Student: A phenylalanine sits in a loop of our target, a glutaredoxin from Clostridia, beside a helical patch rich in methionine. What does a site like that want from a 73-residue minibinder?

The target sequence is: MVEITVFGSGDSRGHEGCNCGCGHAHSMREAAEVLKKALLEKFGDQVSFRYVDVFSEDIMDFPDVMKVMNQYRLPLTVLNGEPRFHGGLSFDKISAAVAELLGVV

The starting binder is: SRREVDRLKEEVLDLLRNRRGFPQSMIDLIEGFYKFLERISGQSARIRRKMIPVIRKKLKEVKEEAAAVKANQ

Folding the sequences together gives this model.
Amino acid sequence: MVEITVFGSGDSRGHEGCNCGCGHAHSMREAAEVLKKALLEKFGDQVSFRYVDVFSEDIMDFPDVMKVMNQYRLPLTVLNGEPRFHGGLSFDKISAAVAELLGVV
Amino acid sequence: SRREVDRLKEEVLDLLRNRRGFPQSMIDLIEGFYKFLERISGQSARIRRKMIPVIRKKLKEVKEEAAAVKANQ
């Protein structure tokens, strides 16, 4: 199973790097929700997905991210605890990385 | 609210100055708080006001753990 965590700002619009194909997302949270649905449809129970607002109480569960977050643009995509993509949400890139981690490519 | 972020940063630095005896996981957490406060400093006043009480609550917990460590020295 691949654990997918997307760190973003709840209030920011996620204009750049959103390649989810829906065209109606207005924020990073909304773009992440579209991405979540698409990834769960493709991979089923082989993935888990969580969106974390970095400007909320939830960030306190991620001290490792707090240490490195200044190095990355939001949104930040973390796969199995490892930062992999930042500054945008691309279904194609994330899907390919997930498939590789699962051993299907 | 910038002034309050600066106070929180100074509290975190004080913990780091007195880190003798702390587990490495606690030191890593305190360093993470400092870096996170640096990011908060660059945010809007709205975000700073939202996050200050969140950070203060967690820092209180960290300070209580630090005091327990020092009491066992």

Tutor: That residue is the target's Phe55, and the binder's second and third helices lie against it and the neighbouring patch. Every structure and effect here comes from a prediction model, with no measurement of binding behind it. Each mutant is compared with the parent, meaning the best design so far.

Student: Take F36Y, in helix 2. The binder's Phe36 rests against the target's Ile59, Met60, Met66 and Met69. What does adding a hydroxyl do?

Tutor: Computed binding goes up, and this mutant becomes the parent. Tyr36 keeps those contacts except Met60 and hydrogen-bonds to the backbone of the target's Val54. Elsewhere, binder Glu31 gains a salt bridge to target Lys67, while binder Arg39 loses its hydrogen bond to the Met69 backbone. The hydroxyl probably anchors a ring that already suits this hydrophobic patch.

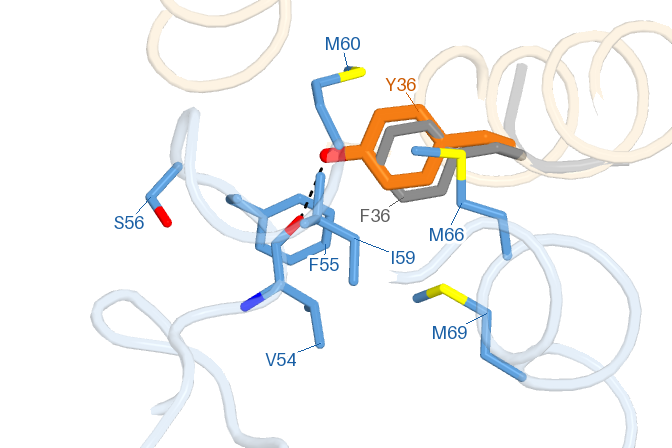
F36Y is shown among target Val54, Ile59, Met60, Met66 and Met69, with the old side chain gray, the new one orange and target residues blue. Dashes in these pictures mark polar contacts in a single prediction; the text goes by what most predictions agree on, which may be fewer bonds.

Student: In the same helix, Asp28 forms a salt bridge with the target's Lys67. What about D28P?

Tutor: It ranks lower than the parent. Pro28 only grazes Lys67, although binder Arg39 regains its bond to target Met69. The salt bridge is gone, but proline also lacks the amide hydrogen used in helical bonding, so the cost may lie in the binder's own backbone.

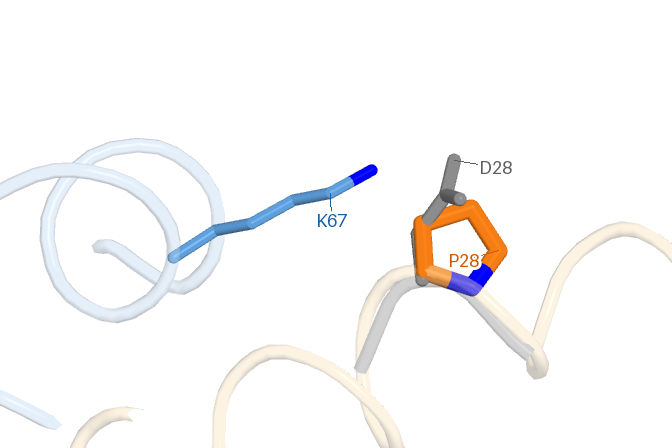
D28P is shown beside the target's Lys67.

Student: Arg46, in the binder's helix 3, pairs with the target's Asp11. How does R46Q fare?

Tutor: The mutation is predicted to be harmless, though it brings no gain and is not kept. Gln46 has no lasting contact with the target, which suggests that the salt bridge contributes little.

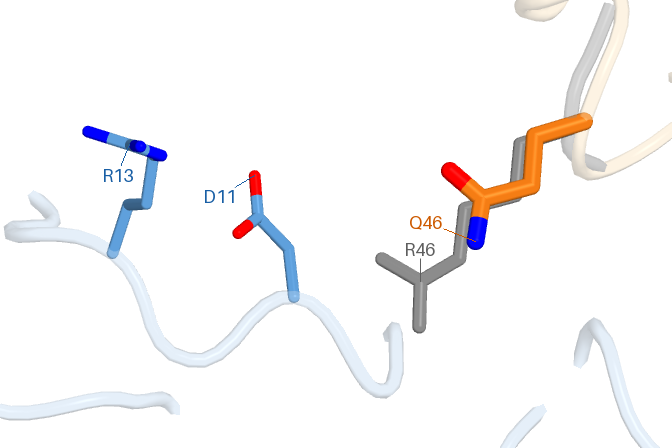
R46Q appears with the target's Asp11 and Arg13.

Student: Ser44, in the loop between those binder helices, has no regular partner on the target. What happens with S44R?

Tutor: Computed binding hardly moves, so Ser44 stays. Arg44 does form a salt bridge with the target's Asp11, but charged groups give up favorable interactions with water in order to pair, and the two effects may cancel here.

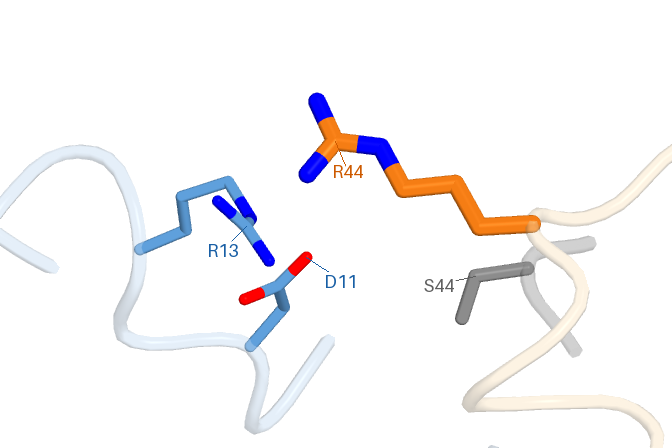
S44R is drawn near the target's Asp11 and Arg13.

Student: The binder's Ile40, in helix 2, lies against the target's Phe55. And if it becomes tryptophan, I40W?

Tutor: That comes out far behind in the prediction. Trp40 still meets Phe55, but binder Lys35 and Arg39 lose their hydrogen bonds to target Asn70, and binder Leu29 leaves target Pro63. Arg39 bonds instead to the target backbone at Met69 and Tyr72. The bulky ring may be pushing the helix out of position.

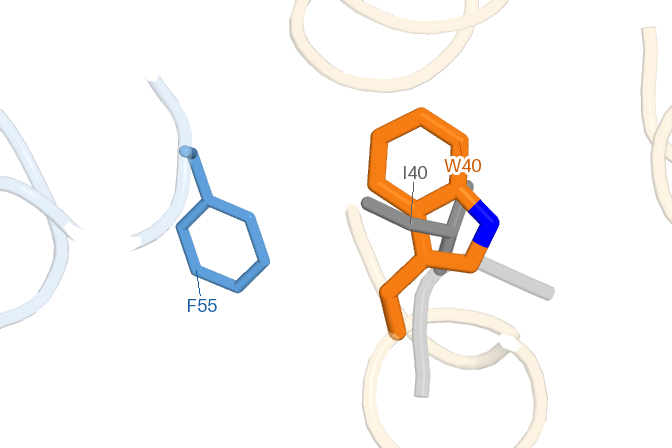
I40W is shown with the target's Phe55.

Student: What about I40F, which replaces that same isoleucine next to Phe55 with a single ring?

Tutor: It also ranks far lower. Phe40 touches Phe55, and binder Arg39 gains a hydrogen bond to the target's Met69 backbone, so the contacts alone don't explain the drop. My inference is that an aromatic ring fits this space poorly.

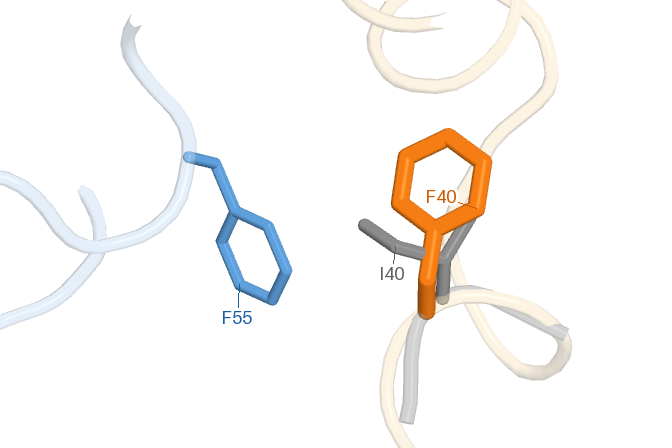
I40F appears next to the target's Phe55.

Student: Binder Tyr36 bonds to the target's Val54 backbone and nestles against Ile59, Met66 and Met69. What does Y36W do?

Tutor: Computed binding goes down. Trp36 keeps those contacts and adds Met60, and binder Lys50 and Lys57 gain salt bridges to target Asp53 and Glu57. However, binder Leu29, Glu31 and Phe33 lose their respective contacts with target Pro63, Lys67 and Met60. The larger ring seems to fit at its neighbours' expense, and tyrosine stays.

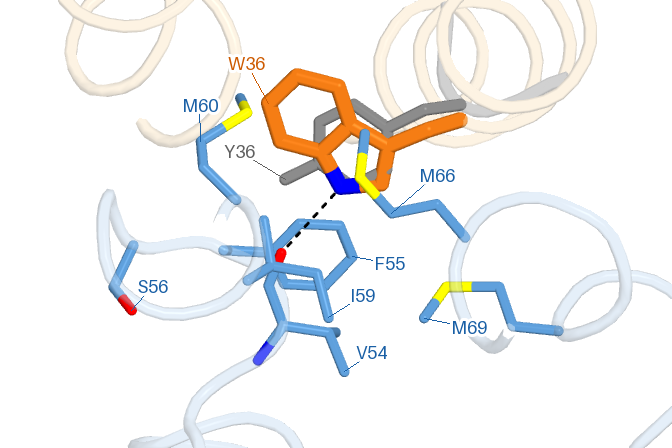
Y36W is shown among the target's Val54, Ile59, Met60, Met66 and Met69.

Student: Back at binder Arg46 and its salt bridge to target Asp11, how does R46K compare?

Tutor: It ranks about level with the parent, which is retained. Lys46 keeps the positive charge but scarcely reaches Asp11. Together with the glutamine result, this suggests that little depends on that pairing.

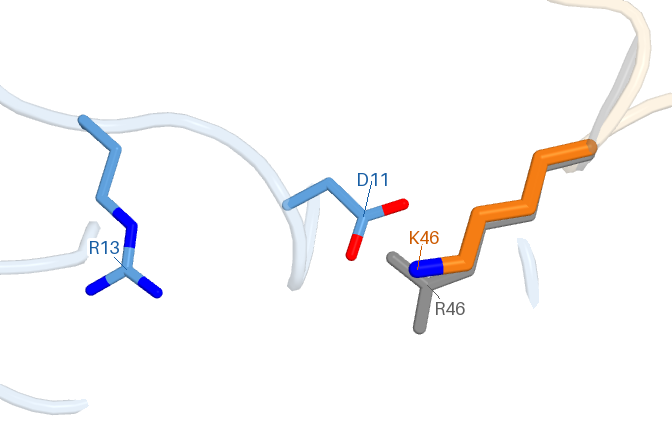
R46K is drawn with the target's Asp11 and Arg13.

Student: Lys58, in the binder's helix 3, leans on the target's Met60. What is the result of K58L?

Tutor: It is predicted to be very harmful. Leu58 still contacts Met60, but across in helix 2, Leu29 loses target Pro63, Glu31 its salt bridge to Lys67, and Arg39 its hydrogen bond to Asn70. Lysine's long, flexible chain can provide hydrophobic contact too, and a branched replacement may change how the whole binder sits.

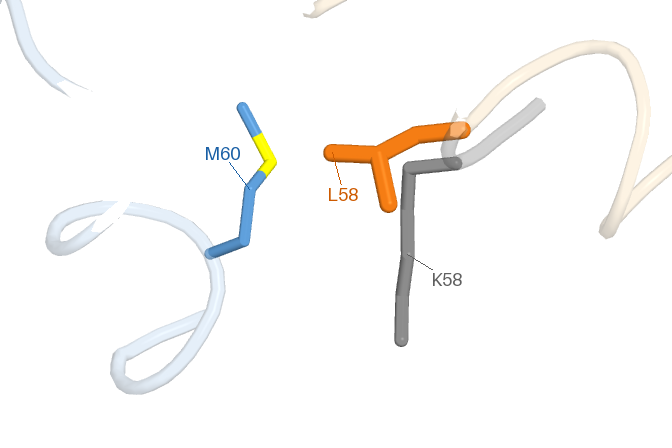
K58L is shown beside the target's Met60.

Student: In the parent, Lys50 of helix 3 donates a hydrogen bond to the backbone of target Phe55. What if K50E reverses the charge?

Tutor: The mutant comes out behind in the prediction. Glu50 makes no persistent contact with the target. A carboxylate cannot donate that hydrogen bond, and the target's nearby Asp53 may also repel it.

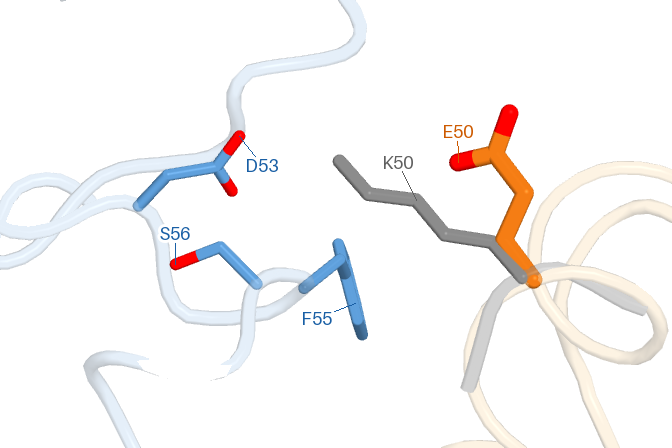
K50E appears with the target's Asp53, Phe55 and Ser56.

Student: D28M puts methionine in place of the binder aspartate that pairs with target Lys67. Where does it rank?

Tutor: About even with the parent, so it is not carried forward. Met28 only brushes Lys67, much as proline does. The salt bridge therefore looks dispensable, and proline's penalty more likely comes from its effect on the helix.

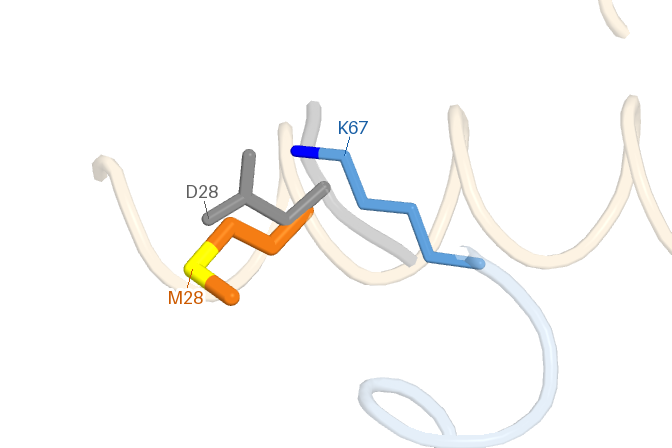
D28M is drawn near the target's Lys67.

Student: The binder's Ile47, in helix 3, also sits against target Phe55. How does I47N do?

Tutor: It is predicted to be harmful. Asn47 remains against Phe55, while binder Arg39 trades its hydrogen bond to target Asn70 for one to the Met69 backbone. A polar amide is probably a poorer partner for the phenyl ring than isoleucine's hydrocarbon.

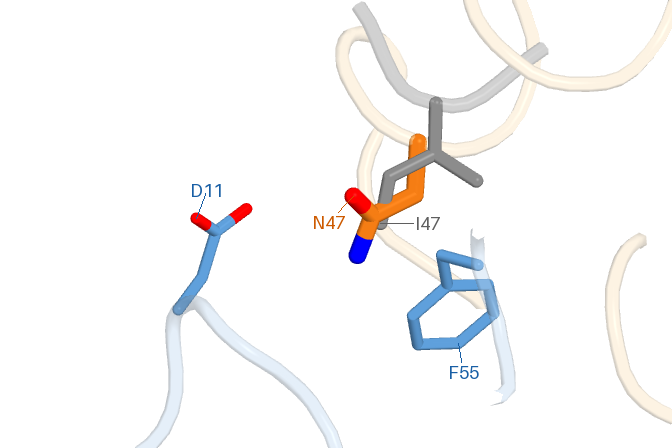
I47N is shown with the target's Asp11 and Phe55.

Student: And I47K, exchanging that isoleucine on Phe55 for a long, charged side chain?

Tutor: Computed binding falls here too. Lys47 touches Phe55, hydrogen-bonds to target Ser9 and forms a salt bridge with Asp11. Binder Arg39 makes the same trade as before and also reaches target Leu74. The added polar contacts apparently cannot replace a compact hydrophobic group beside the ring, so Ile47 stays.

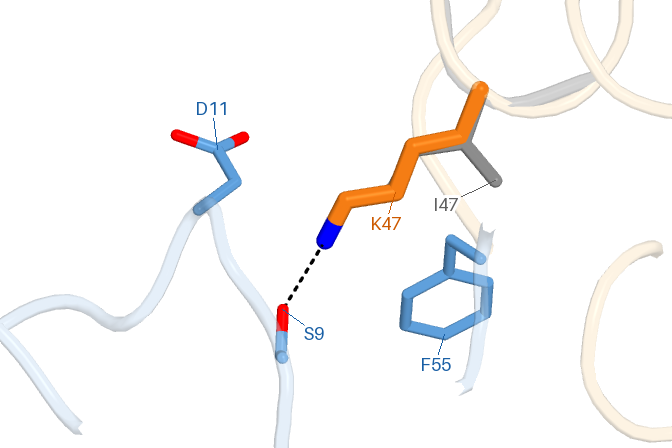
I47K appears among the target's Ser9, Asp11 and Phe55.

Student: Arg39 itself, in helix 2, lies along the target's Phe55, Met69 and Asn70, and hydrogen-bonds to Asn70. What happens with R39F?

Tutor: This mutant comes out ahead in the prediction and becomes the parent. Phe39 covers the same residues without the hydrogen bond. Binder Lys35 also loses its backbone bond to Asn70, while Tyr36 picks up target Met60. An aromatic ring likely suits the nonpolar surface of Phe55 and Met69 well enough to outweigh the lost bonds.

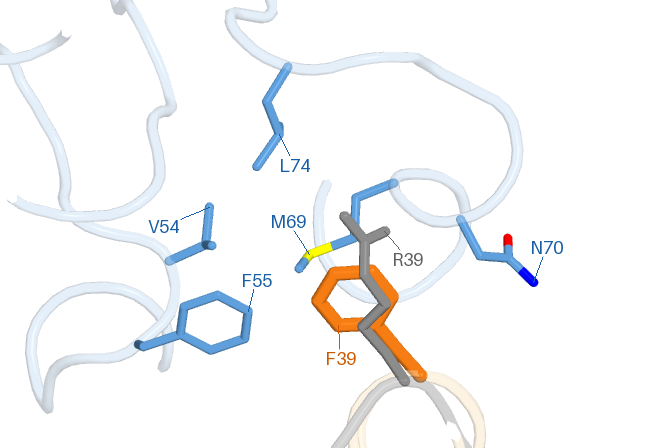
R39F is shown with the target's Val54, Phe55, Met69, Asn70 and Leu74.

Student: In this parent, binder Ile40 makes only glancing contact with target Phe55. What does I40Y do?

Tutor: Computed binding drops sharply. Tyr40 finds no stable contact with the target. Tryptophan, phenylalanine and tyrosine all fare badly here, which points to a position with too little room, or the wrong shape, for a ring.

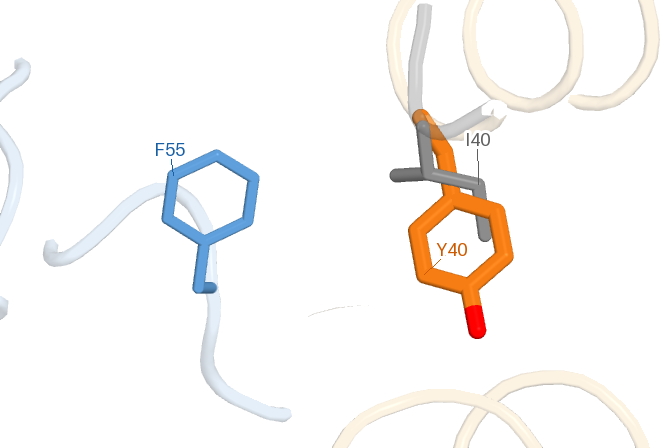
I40Y is drawn with the target's Phe55.

Student: Phe33, in the binder's helix 2, contacts the target's Met60 and Met66. How about F33L?

Tutor: It ranks higher and is kept in the new parent. Leu33 holds on to Met60 but no longer reaches Met66, so the contacts offer no obvious reason for the gain. Perhaps the smaller side chain, which also favors helices, settles more easily beside binder Tyr36.

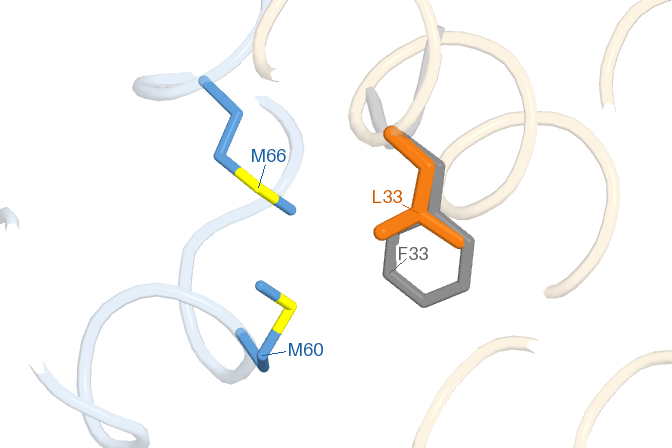
F33L appears beside the target's Met60 and Met66.

Student: Binder Asp28 still pairs with target Lys67, and it lies close to the target's similarly charged Asp64. What does D28I change?

Tutor: The prediction is essentially a tie, and Asp28 stays. Ile28 rests on the target's Pro63 instead. Removing both an attraction and a repulsion while adding a small hydrophobic contact may leave the balance where it is.

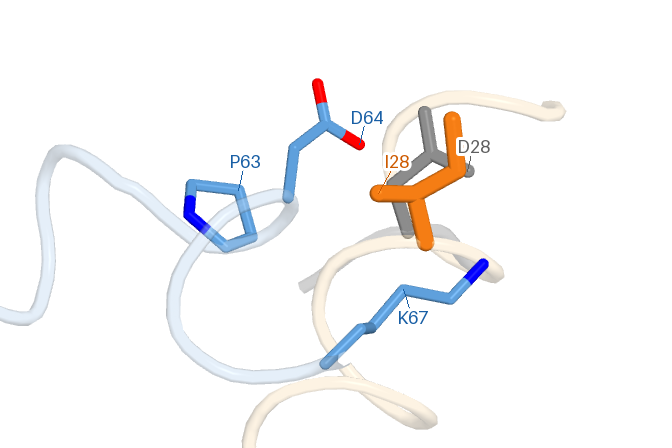
D28I is shown with the target's Pro63, Asp64 and Lys67.

Student: Which design is best overall?

Tutor: The one carrying F36Y, R39F and F33L. It ranks far higher than the start, and its interface is predicted with confidence.

Its sequence is: SRREVDRLKEEVLDLLRNRRGFPQSMIDLIEGLYKYLEFISGQSARIRRKMIPVIRKKLKEVKEEAAAVKANQ

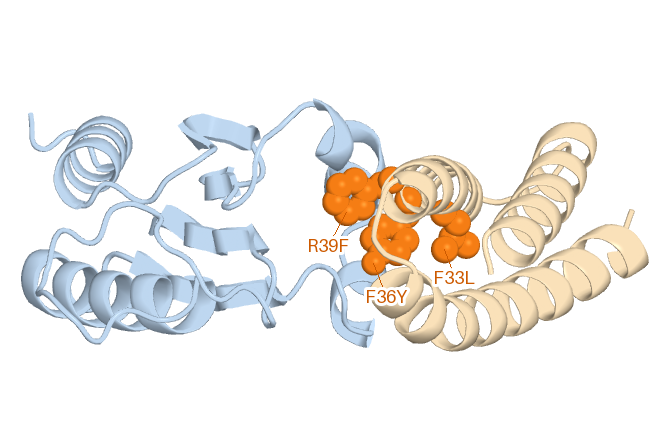
The whole final complex is shown with the target pale blue, the binder pale orange and the side chains that differ from the start as orange spheres.

Student: So what does this target want from a binder?

Tutor: The predictions favor well-fitted hydrophobic cover for the target's Phe55 and its Met60, Met66 and Met69. On the binder, that means tyrosine at 36, lying on the methionines and bonding to the target's Val54 backbone, along with phenylalanine at 39 and leucine at 33. They favor keeping isoleucine at 40 and 47, lysine at 50 for the Phe55 backbone, and lysine at 58 against Met60. Binder Gln43, Met51 and Val54 also line the interface, though no mutant tests them.

Salt bridges from binder positions 28, 44 and 46 make little difference to computed binding. What the predictions disfavor is an aromatic ring at 40, tryptophan at 36, a polar or charged residue at 47, a negative charge at 50, leucine at 58 and proline in the helix at 28.